# A nanobody against a bacterial response regulator

The target is a bacterial response regulator with CheY-like receiver, AAA-type ATPase and DNA-binding domains; this sequence may cover just one domain.

Target: MTNDGESSSRIKLLLVDDEEAYVRILAKRLTRRNFEVTTAFSGVAGIQAARKEDFDVAVLDLKMEDVDGIEVLKVFKRMAPDMEVIMLTGHGSEQAAREGIQFGAFDYLTKPCELEDLIMKINEASGKHRQSSE

Starting nanobody, numbered sequentially: QVQLVETGGGLVQAGGSLRLSCAASGNIDSINVMGWFRQAPGKQRELVAAIFSIGIALYADSVKGRFTISRDNTKGSVYLQMNSLKPEDTAVYYCAAIEEDSPSLTFGYWGRGTQVTVSS

Predicted starting complex, target first:
């Protein structure tokens, strides 16, 4: 039925990155900033998470051991086209990040990135996502 | 509860082909993802290919264009067609699965593995 009108407008994030220690720390920092965070530590796990639940924004590492992050991005855009994707890319991978933009990613950031830069991108992506859903 | 049994491994010369099969039994309607992993001596187990119940397939970069994963949801079977085999493909190949409602989002069912040996 109707919810109780509480702040259900928290941005729902999916973090996909196989560097588990990094992801856990980042998830805690983002949770303290009032984001609702789900973590996935592989490309397959990321797709499974997005299949089970709707997210506003995914933050996707391009370089993972199981599958290429660009392939994960393509799957996200097919199965959840309204979910915006921000890519995290390693040093010197600017060309791969530009290809991700061609495949529909919202934007990218180079690792390591400052938390405030990532939050700014997430908020921008979330604003686009919510307008597109109308 | 799901059991996975692999077949189809063997010895093949470089450039050859093999087809691996994995039969699932038990509560197969609950399986969302099926896949193949491989482990060469002295190396960590790595994903080769995965396929979701909705037909989406993912491949490791090292096998793209040479391997094809397919799935029969009604039988609970998954297959790996391996073409243009290289000595580097030599490994024990494991079938694995993720349940639809798995909270861990990780492969929780594993077969015993089947040996693939590619000779030069």
């Amino acid at each position: 039925m109707t919810n109780d009108g509480e702040s259900s407008s928290r941005i729902k994030l999916l973090l996909v990155d196989d560097e588990e220690a990094y992801v856990r720390i980042l998830a805690k920092r983002l949770t303290r900033r009032n984001f609702e965070v789900t973590t996935a530590f592989s490309g397959v796990a990321g797709i499974q998470a997005a299949r089970k639940e709707d997210f506003d924004v995914a933050v996707l590492d391009l370089k993972m051991e199981d599958v290429d992050g660009i392939e994960v991005l393509k799957v996200f855009k097919r199965m959840a086209p309204d979910m915006e994707v921000i890519m995290l890319t390693g040093h010197g991978s600017e060309q791969a990040a530009r290809e991700g933009i061609q495949f529909g990613a919202f934007d990218y950031l180079t690792k390591p990135c400052e938390l405030e830069d990532l939050i700014m991108k997430i908020n921008e992506a979330s604003g686009k996502h919510r307008q597109s859903s109308e | 509860q799901v059991q996975l049994v692999e077949t189809g491994g063997g010895l093949v010369q470089a450039g050859g082909s093999l087809r691996l099969s994995c039969a699932a039994s038990g509560n197969i309607d609950s399986i969302n993802v099926m896949g193949w992993f491989r482990q060469a001596p002295g190396k960590q187990r790595e994903l080769v290919a995965a396929i979701f119940s909705i037909g989406i397939a993912l491949y490791a970069d090292s096998v793209k264009g040479r391997f094809t994963i397919s799935r029969d949801n009604t039988k609970g079977s998954v297959y790996l067609q391996m073409n243009s085999l290289k000595p580097e493909d030599t490994a024990v190949y494991y079938c694995a699965a993720i349940e639809e409602d798995s909270p861990s989002l990780t492969f929780g069912y594993w077969g015993r593995g089947t040996q693939v040996t590619v000779s030069s």

All structures and binding changes here are computed predictions, not laboratory measurements.

## The CDR2 face

Step 1 makes V33A/F52L/L58M in the binder. V33 in CDR1 grazes target V44 and Q48, while in CDR2, F52 rests on target I47 and Q48, and L58 on I47 and V67. The mutations are expected to lower affinity sharply. No reliable pose emerges, and although lost hydrophobic packing is a plausible cause, no single mutation can be blamed. The start remains the running best.

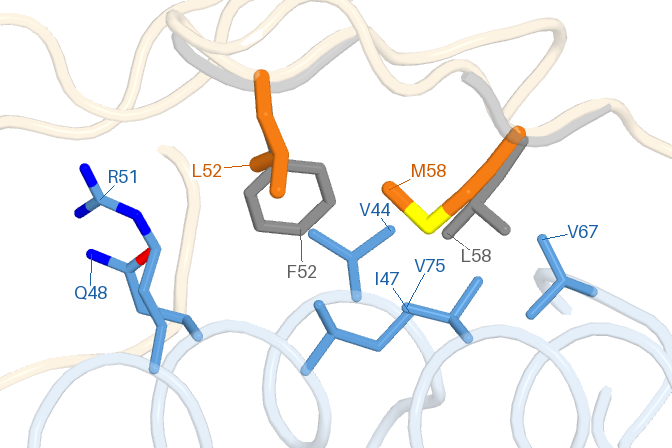
L58M and F52L overlaid on the earlier pose near target I47, Q48 and V67, with old side chains gray, new ones orange and target residues blue. In every panel, a dashed line is a polar contact in that particular model; the text goes by what most predictions agree on, which may be fewer bonds.

Step 2 tries F52Y/I54E/I98L. Besides F52, this alters I54 in CDR2, which brushes target R51, and I98 in CDR3, which brushes target V44 and Q48. Predicted binding is weaker than for the running best. The docking is uncertain, so we cannot tell whether the new glutamate reaches the arginine or the tyrosine hydroxyl fits.

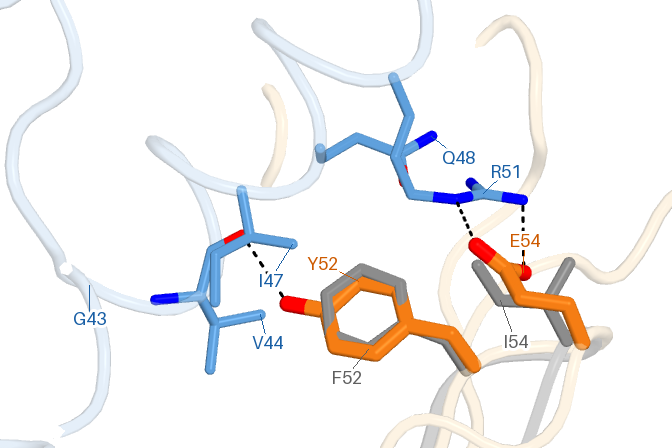
F52Y and I54E near target I47, Q48 and R51.

Step 3 tests F52L alone, replacing the ring that lies against target I47 and Q48. The variant gives a large predicted affinity loss and no dependable pose. This mutation could therefore explain step 1 by itself. Leucine is still hydrophobic, so the broad, flat shape of phenylalanine probably matters.

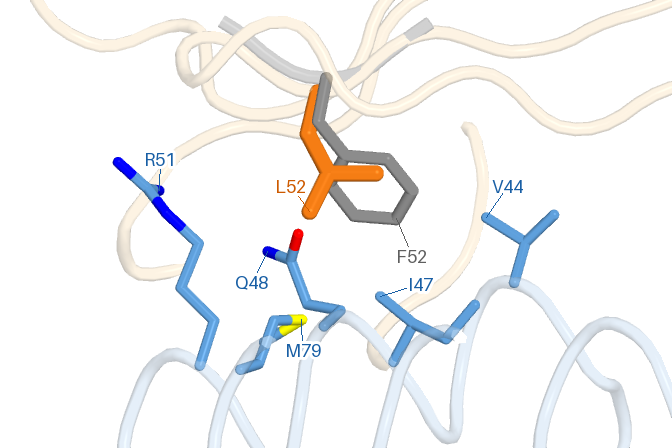
F52L beside target V44, I47, Q48 and R51.

Step 4 makes I56Y/Y59D in CDR2, where I56 packs against target V75 and Y59 just reaches target V67. Relative to the running best, modelled binding deteriorates, and the nanobody has no clear placement. A ring may crowd the valine, or a new charge may suit this nonpolar patch poorly.

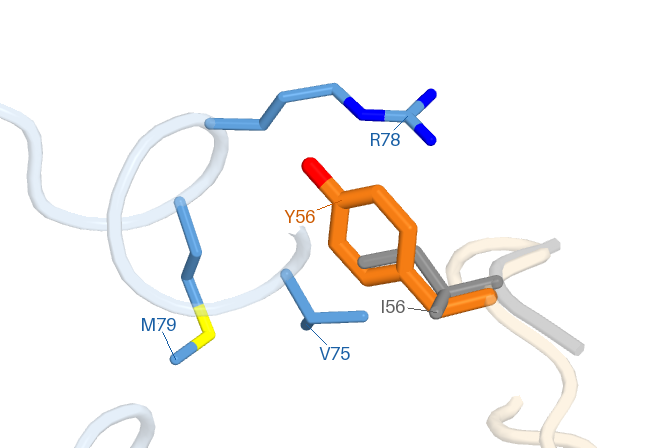
I56Y near target V75, R78 and M79.

Step 5, F52D, returns to the ring on target I47 and Q48. On this prediction, the mutation would make binding much weaker. There is no trustworthy pose, but aspartate presumably gives up the packing and puts a charge beside isoleucine, a cost that nearby target R51 evidently does not offset.

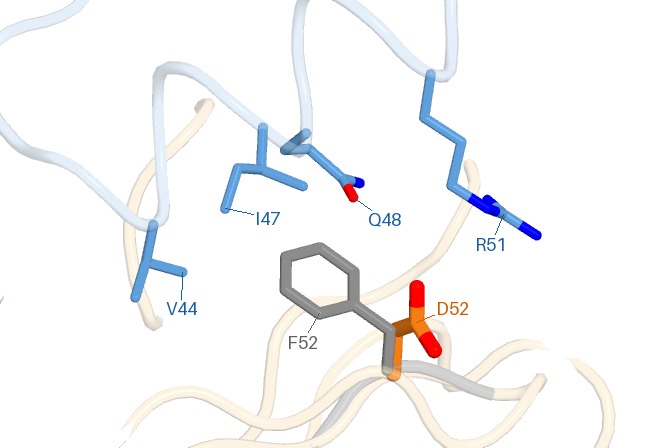
F52D overlaid on the earlier pose, with target V44, I47, Q48 and R51.

Step 6 makes A50L at a CDR2 position in faint contact with target V44. It is expected to reduce affinity greatly, and the complex cannot be modelled with confidence. A light contact need not mean spare room: leucine may collide with the target or displace neighbouring binder side chains.

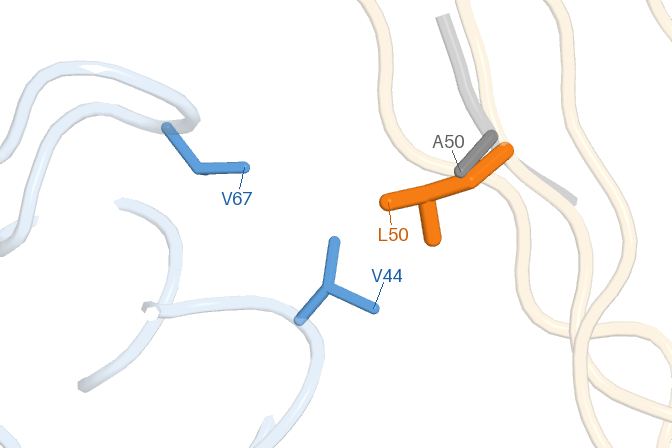
A50L near target V44 and V67.

## The loops around target Q48, R51 and K52

Step 7 combines I56M/E100W/L105R. Binder I56 sits on target V75; in CDR3, E100 forms a salt bridge with target R51, and L105 lies across target A45, Q48 and A49. Against the running best, predicted binding is far weaker, with no settled pose. The variant removes a charge pair and brings arginine toward an already basic surface, and either could hurt.

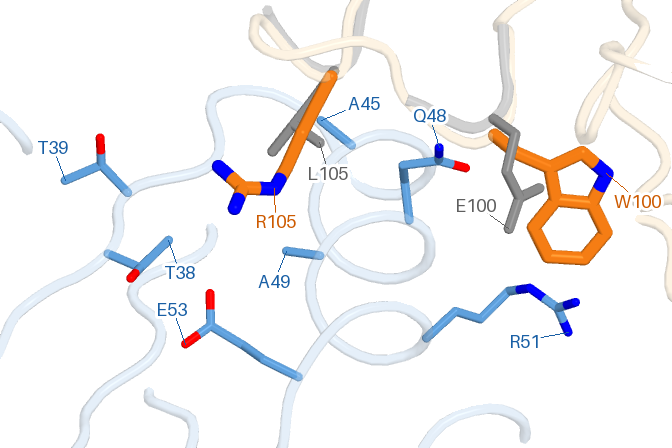
L105R and E100W near target A45, Q48, A49 and R51.

Step 8 tries F52S/E99Q/S102T. Alongside the F52 ring, it changes E99, which skims target Q48, and S102, which has a backbone hydrogen bond to target K52. The prediction is a large affinity loss, again without a credible pose. Given steps 3 and 5, losing the ring is probably enough, so we learn little about the CDR3 mutations.

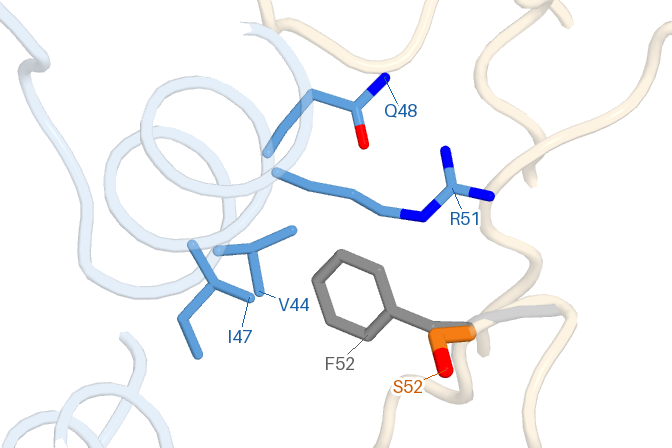
F52S overlaid on the earlier pose, with target V44, I47, Q48 and R51.

Step 9 makes N32H/S53H/I98D. In CDR1, N32 packs against and hydrogen-bonds to target Q48 and R51. Binder S53 also hydrogen-bonds to R51, and I98 lightly touches target V44 and Q48. Modelled binding deteriorates badly relative to the running best, leaving the pose unresolved. Histidines may be too bulky to replace these small polar partners, though the new aspartate could also be responsible.

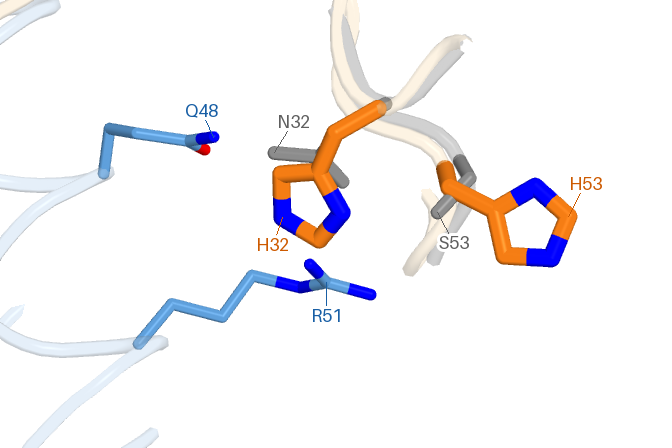
N32H and S53H overlaid on the earlier pose, beside target Q48 and R51.

Step 10 makes N32D/L58V/E100Y, changing the binder's hydrogen-bond partner for target Q48 and R51, its leucine on target I47 and V67, and its glutamate paired with R51. On this prediction, binding would be stronger, and the variant becomes the running best.

Binder D32 now supplies the salt bridge to R51, V58 keeps the V67 contact, and Y100 makes a backbone hydrogen bond to target K52. Binder F52 gains packing on R51, I98 settles on Q48, and E99 adds a backbone hydrogen bond to Q48. Moving the negative charge into CDR1 may free CDR3 to sit better, but the mutations share the credit.

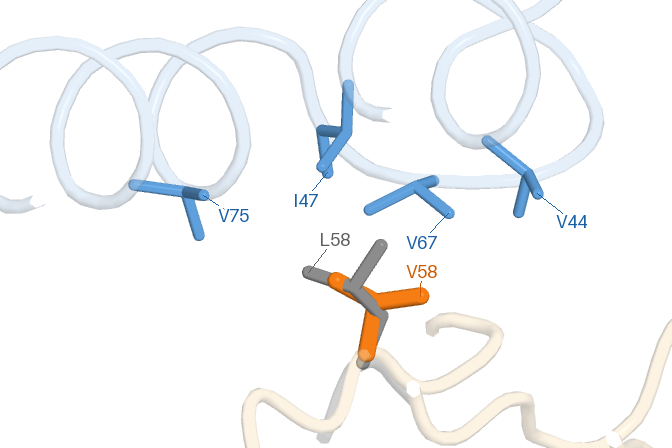
L58V near target V44, I47 and V67.

Step 11 applies D32L/Y100G to the residues that now bond to target R51 and K52, respectively. The pair is expected to lower affinity steeply, and no convincing pose is found. Leucine cannot form the salt bridge, and glycine may make CDR3 too flexible to hold its backbone bond.

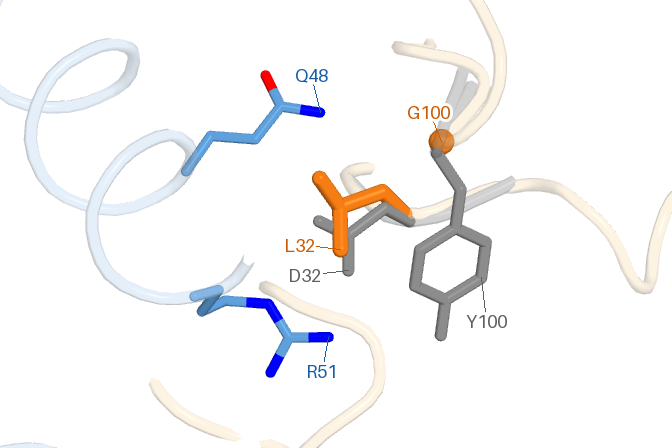
Y100G and D32L overlaid on the earlier pose, with target Q48 and R51.

Step 12 tries V58I/Y100S/L105V. Binder V58 touches target V67, Y100 bonds to target K52, and L105 covers target A45, Q48 and A49. Compared with the running best, predicted binding is much weaker. With the pose uncertain, contacts cannot explain this; valine's branching next to the backbone is one possible misfit.

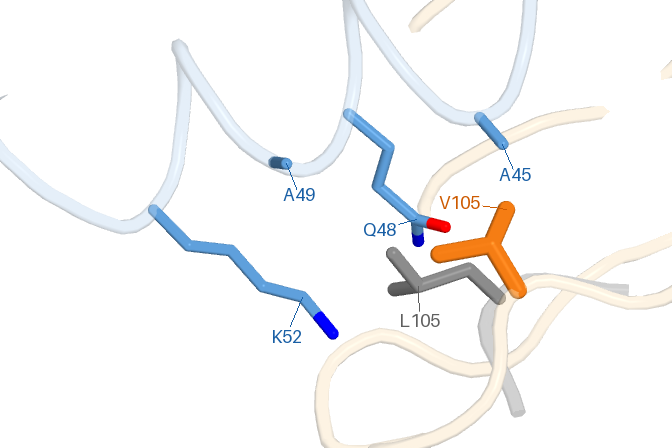
L105V near target A45, Q48, A49 and K52.

Step 13 makes I98M/S104T in CDR3. I98 packs against target Q48, while S104 has no lasting contact. The variant brings a predicted affinity gain and is carried forward as the running best. M98 stays on Q48 and T104 still has no steady partner, but binder D32 gains packing on Q48 and Y100 a backbone hydrogen bond to it. The benefit may come indirectly, through a shift in the loop that either mutation could cause.

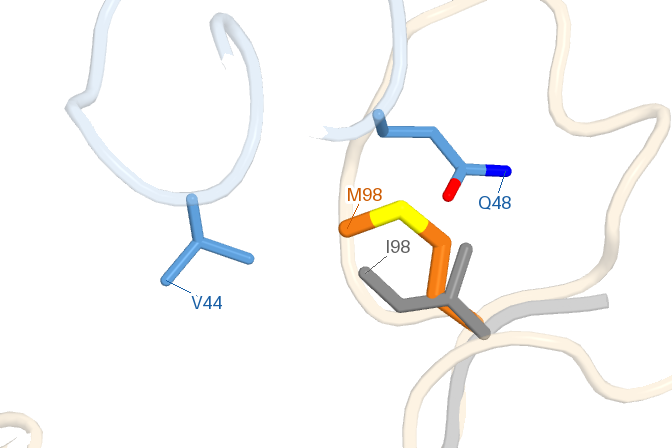
I98M beside target V44 and Q48.

Step 14 tests D32K/L105Y. Binder D32 packs on target Q48 and R51, hydrogen-bonding to the former and pairing with the latter's charge, while L105 still spans target A45, Q48 and A49. Relative to the running best, predicted binding deteriorates severely, and no firm pose remains. Lysine would be expected to repel R51, and tyrosine may be too large for its site.

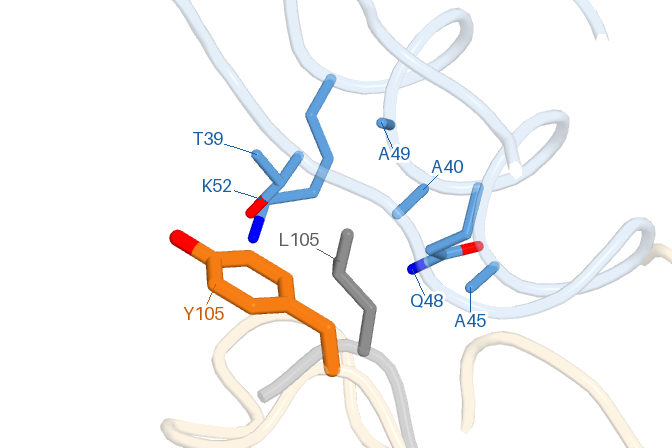
L105Y overlaid on the earlier pose, near target A45, Q48, A49 and K52.

Step 15, D32N/V58L/Y100E, reverses step 10 while keeping M98 and T104. Beforehand, binder D32 engages target Q48 and R51, V58 touches target V67, and Y100 has a backbone bond to Q48. On this prediction, binding would be about the same, so the running best stands.

Binder N32 hydrogen-bonds to Q48, L58 packs on target V44 and I47, and E100 resumes the R51 salt bridge, with backbone bonds to Q48 and target K52. Binder E99 and S102 lose their backbone bonds. R51 apparently accepts an acidic partner from either loop, and the advantage seen in step 10 seems to depend on the surrounding sequence.

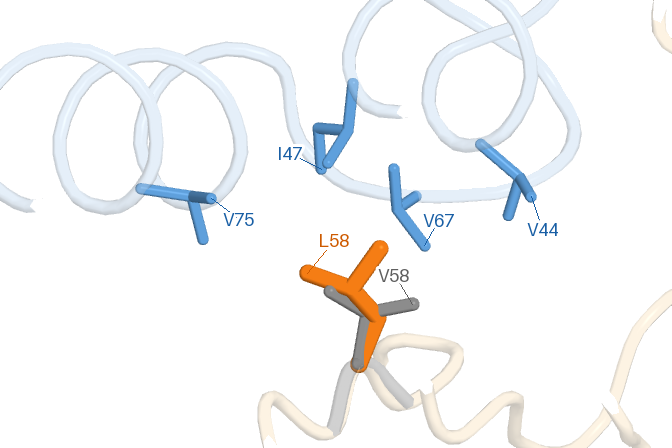
V58L near target V44, I47 and V67.

## The flanks in CDR2 and CDR3

Step 16 makes I54R/Y59F. Binder I54 now packs against target R51, and Y59 lies at the fringe of target D66 and V67. The mutations are expected to weaken affinity markedly, and the docking becomes unreliable. Repulsion between the arginines is the likelier cause, although the lost hydroxyl is not tested separately.

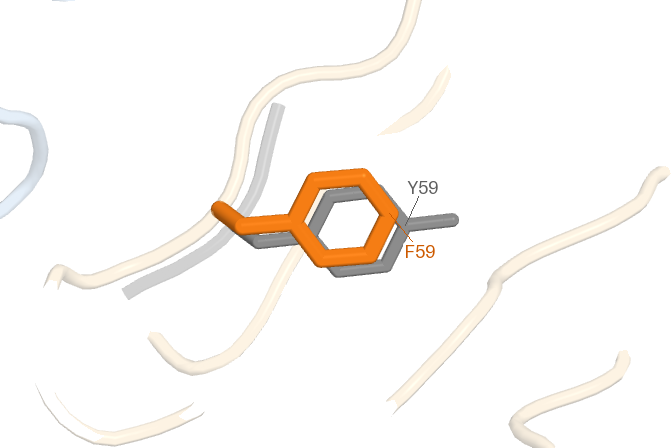
Y59F, with no target residue close enough to be drawn.

Step 17 makes L105N alone, replacing the leucine over target A45, Q48 and A49. Predicted binding is stronger than for the running best, and the mutation is kept.

Binder N105 retains the packing on A45 and Q48, gives up A49, and hydrogen-bonds to target K52. Binder Y100 also packs on K52 and moves its backbone bond there from Q48, while F52 reaches target V44. Binder D32's packing and E99's backbone bond on Q48 are lost. Asparagine probably suits the site because it resembles leucine in shape yet can accept a hydrogen bond from lysine. The arginine, valine and tyrosine tried earlier differ in shape, though each came with other mutations.

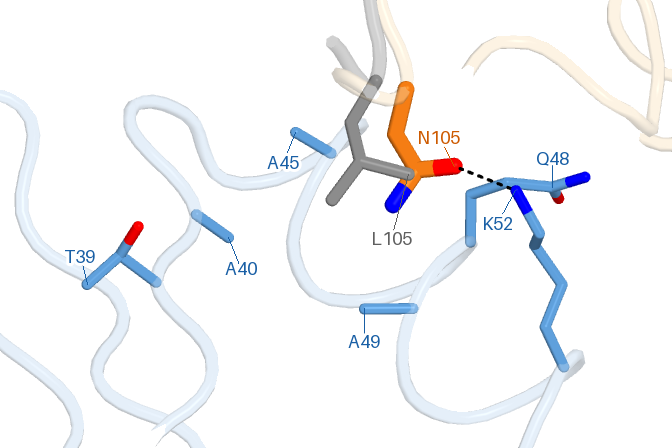
L105N near target A45, Q48, A49 and K52.

## What this target wants

The best design overall carries N32D/L58V/I98M/E100Y/S104T/L105N. It has a confidently modelled interface and is predicted to bind far better than the start.

Final nanobody: QVQLVETGGGLVQAGGSLRLSCAASGNIDSIDVMGWFRQAPGKQRELVAAIFSIGIAVYADSVKGRFTISRDNTKGSVYLQMNSLKPEDTAVYYCAAMEYDSPTNTFGYWGRGTQVTVSS

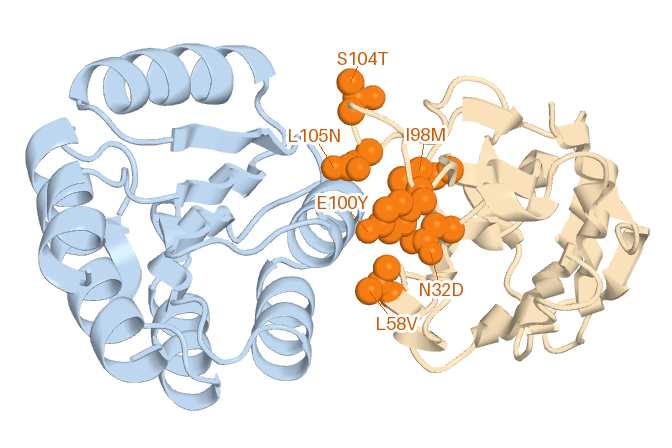
The final complex, with the target pale blue, the binder pale orange and the side chains that differ from the start as orange spheres.

The predictions favor phenylalanine at binder position 52, against target V44, I47, Q48 and R51, with a small residue at binder position 50. Around it, nonpolar side chains accompany the better designs: I54 on target R51, I56 on V75, valine or leucine at 58 near V67 or I47, M98 on Q48, and F107 on V44.

They also favor an acidic partner for target R51, from binder position 32 or 100, and hydrogen bonds to target Q48 and K52. The latter come from D32, from the CDR3 backbone at 100 and 102, and from a compact polar asparagine at 105. In the framework, binder L47 packs on target D66, K64 pairs with target E71, and D61 sits near the like charge of target D68, but none of these is tested.

The clearest things to avoid are losing the ring at binder position 52 and adding bulk at 50. Positive charge at binder positions 32, 54 or 105, facing target R51 and K52, also looks unfavorable, though that evidence comes only from combined mutations.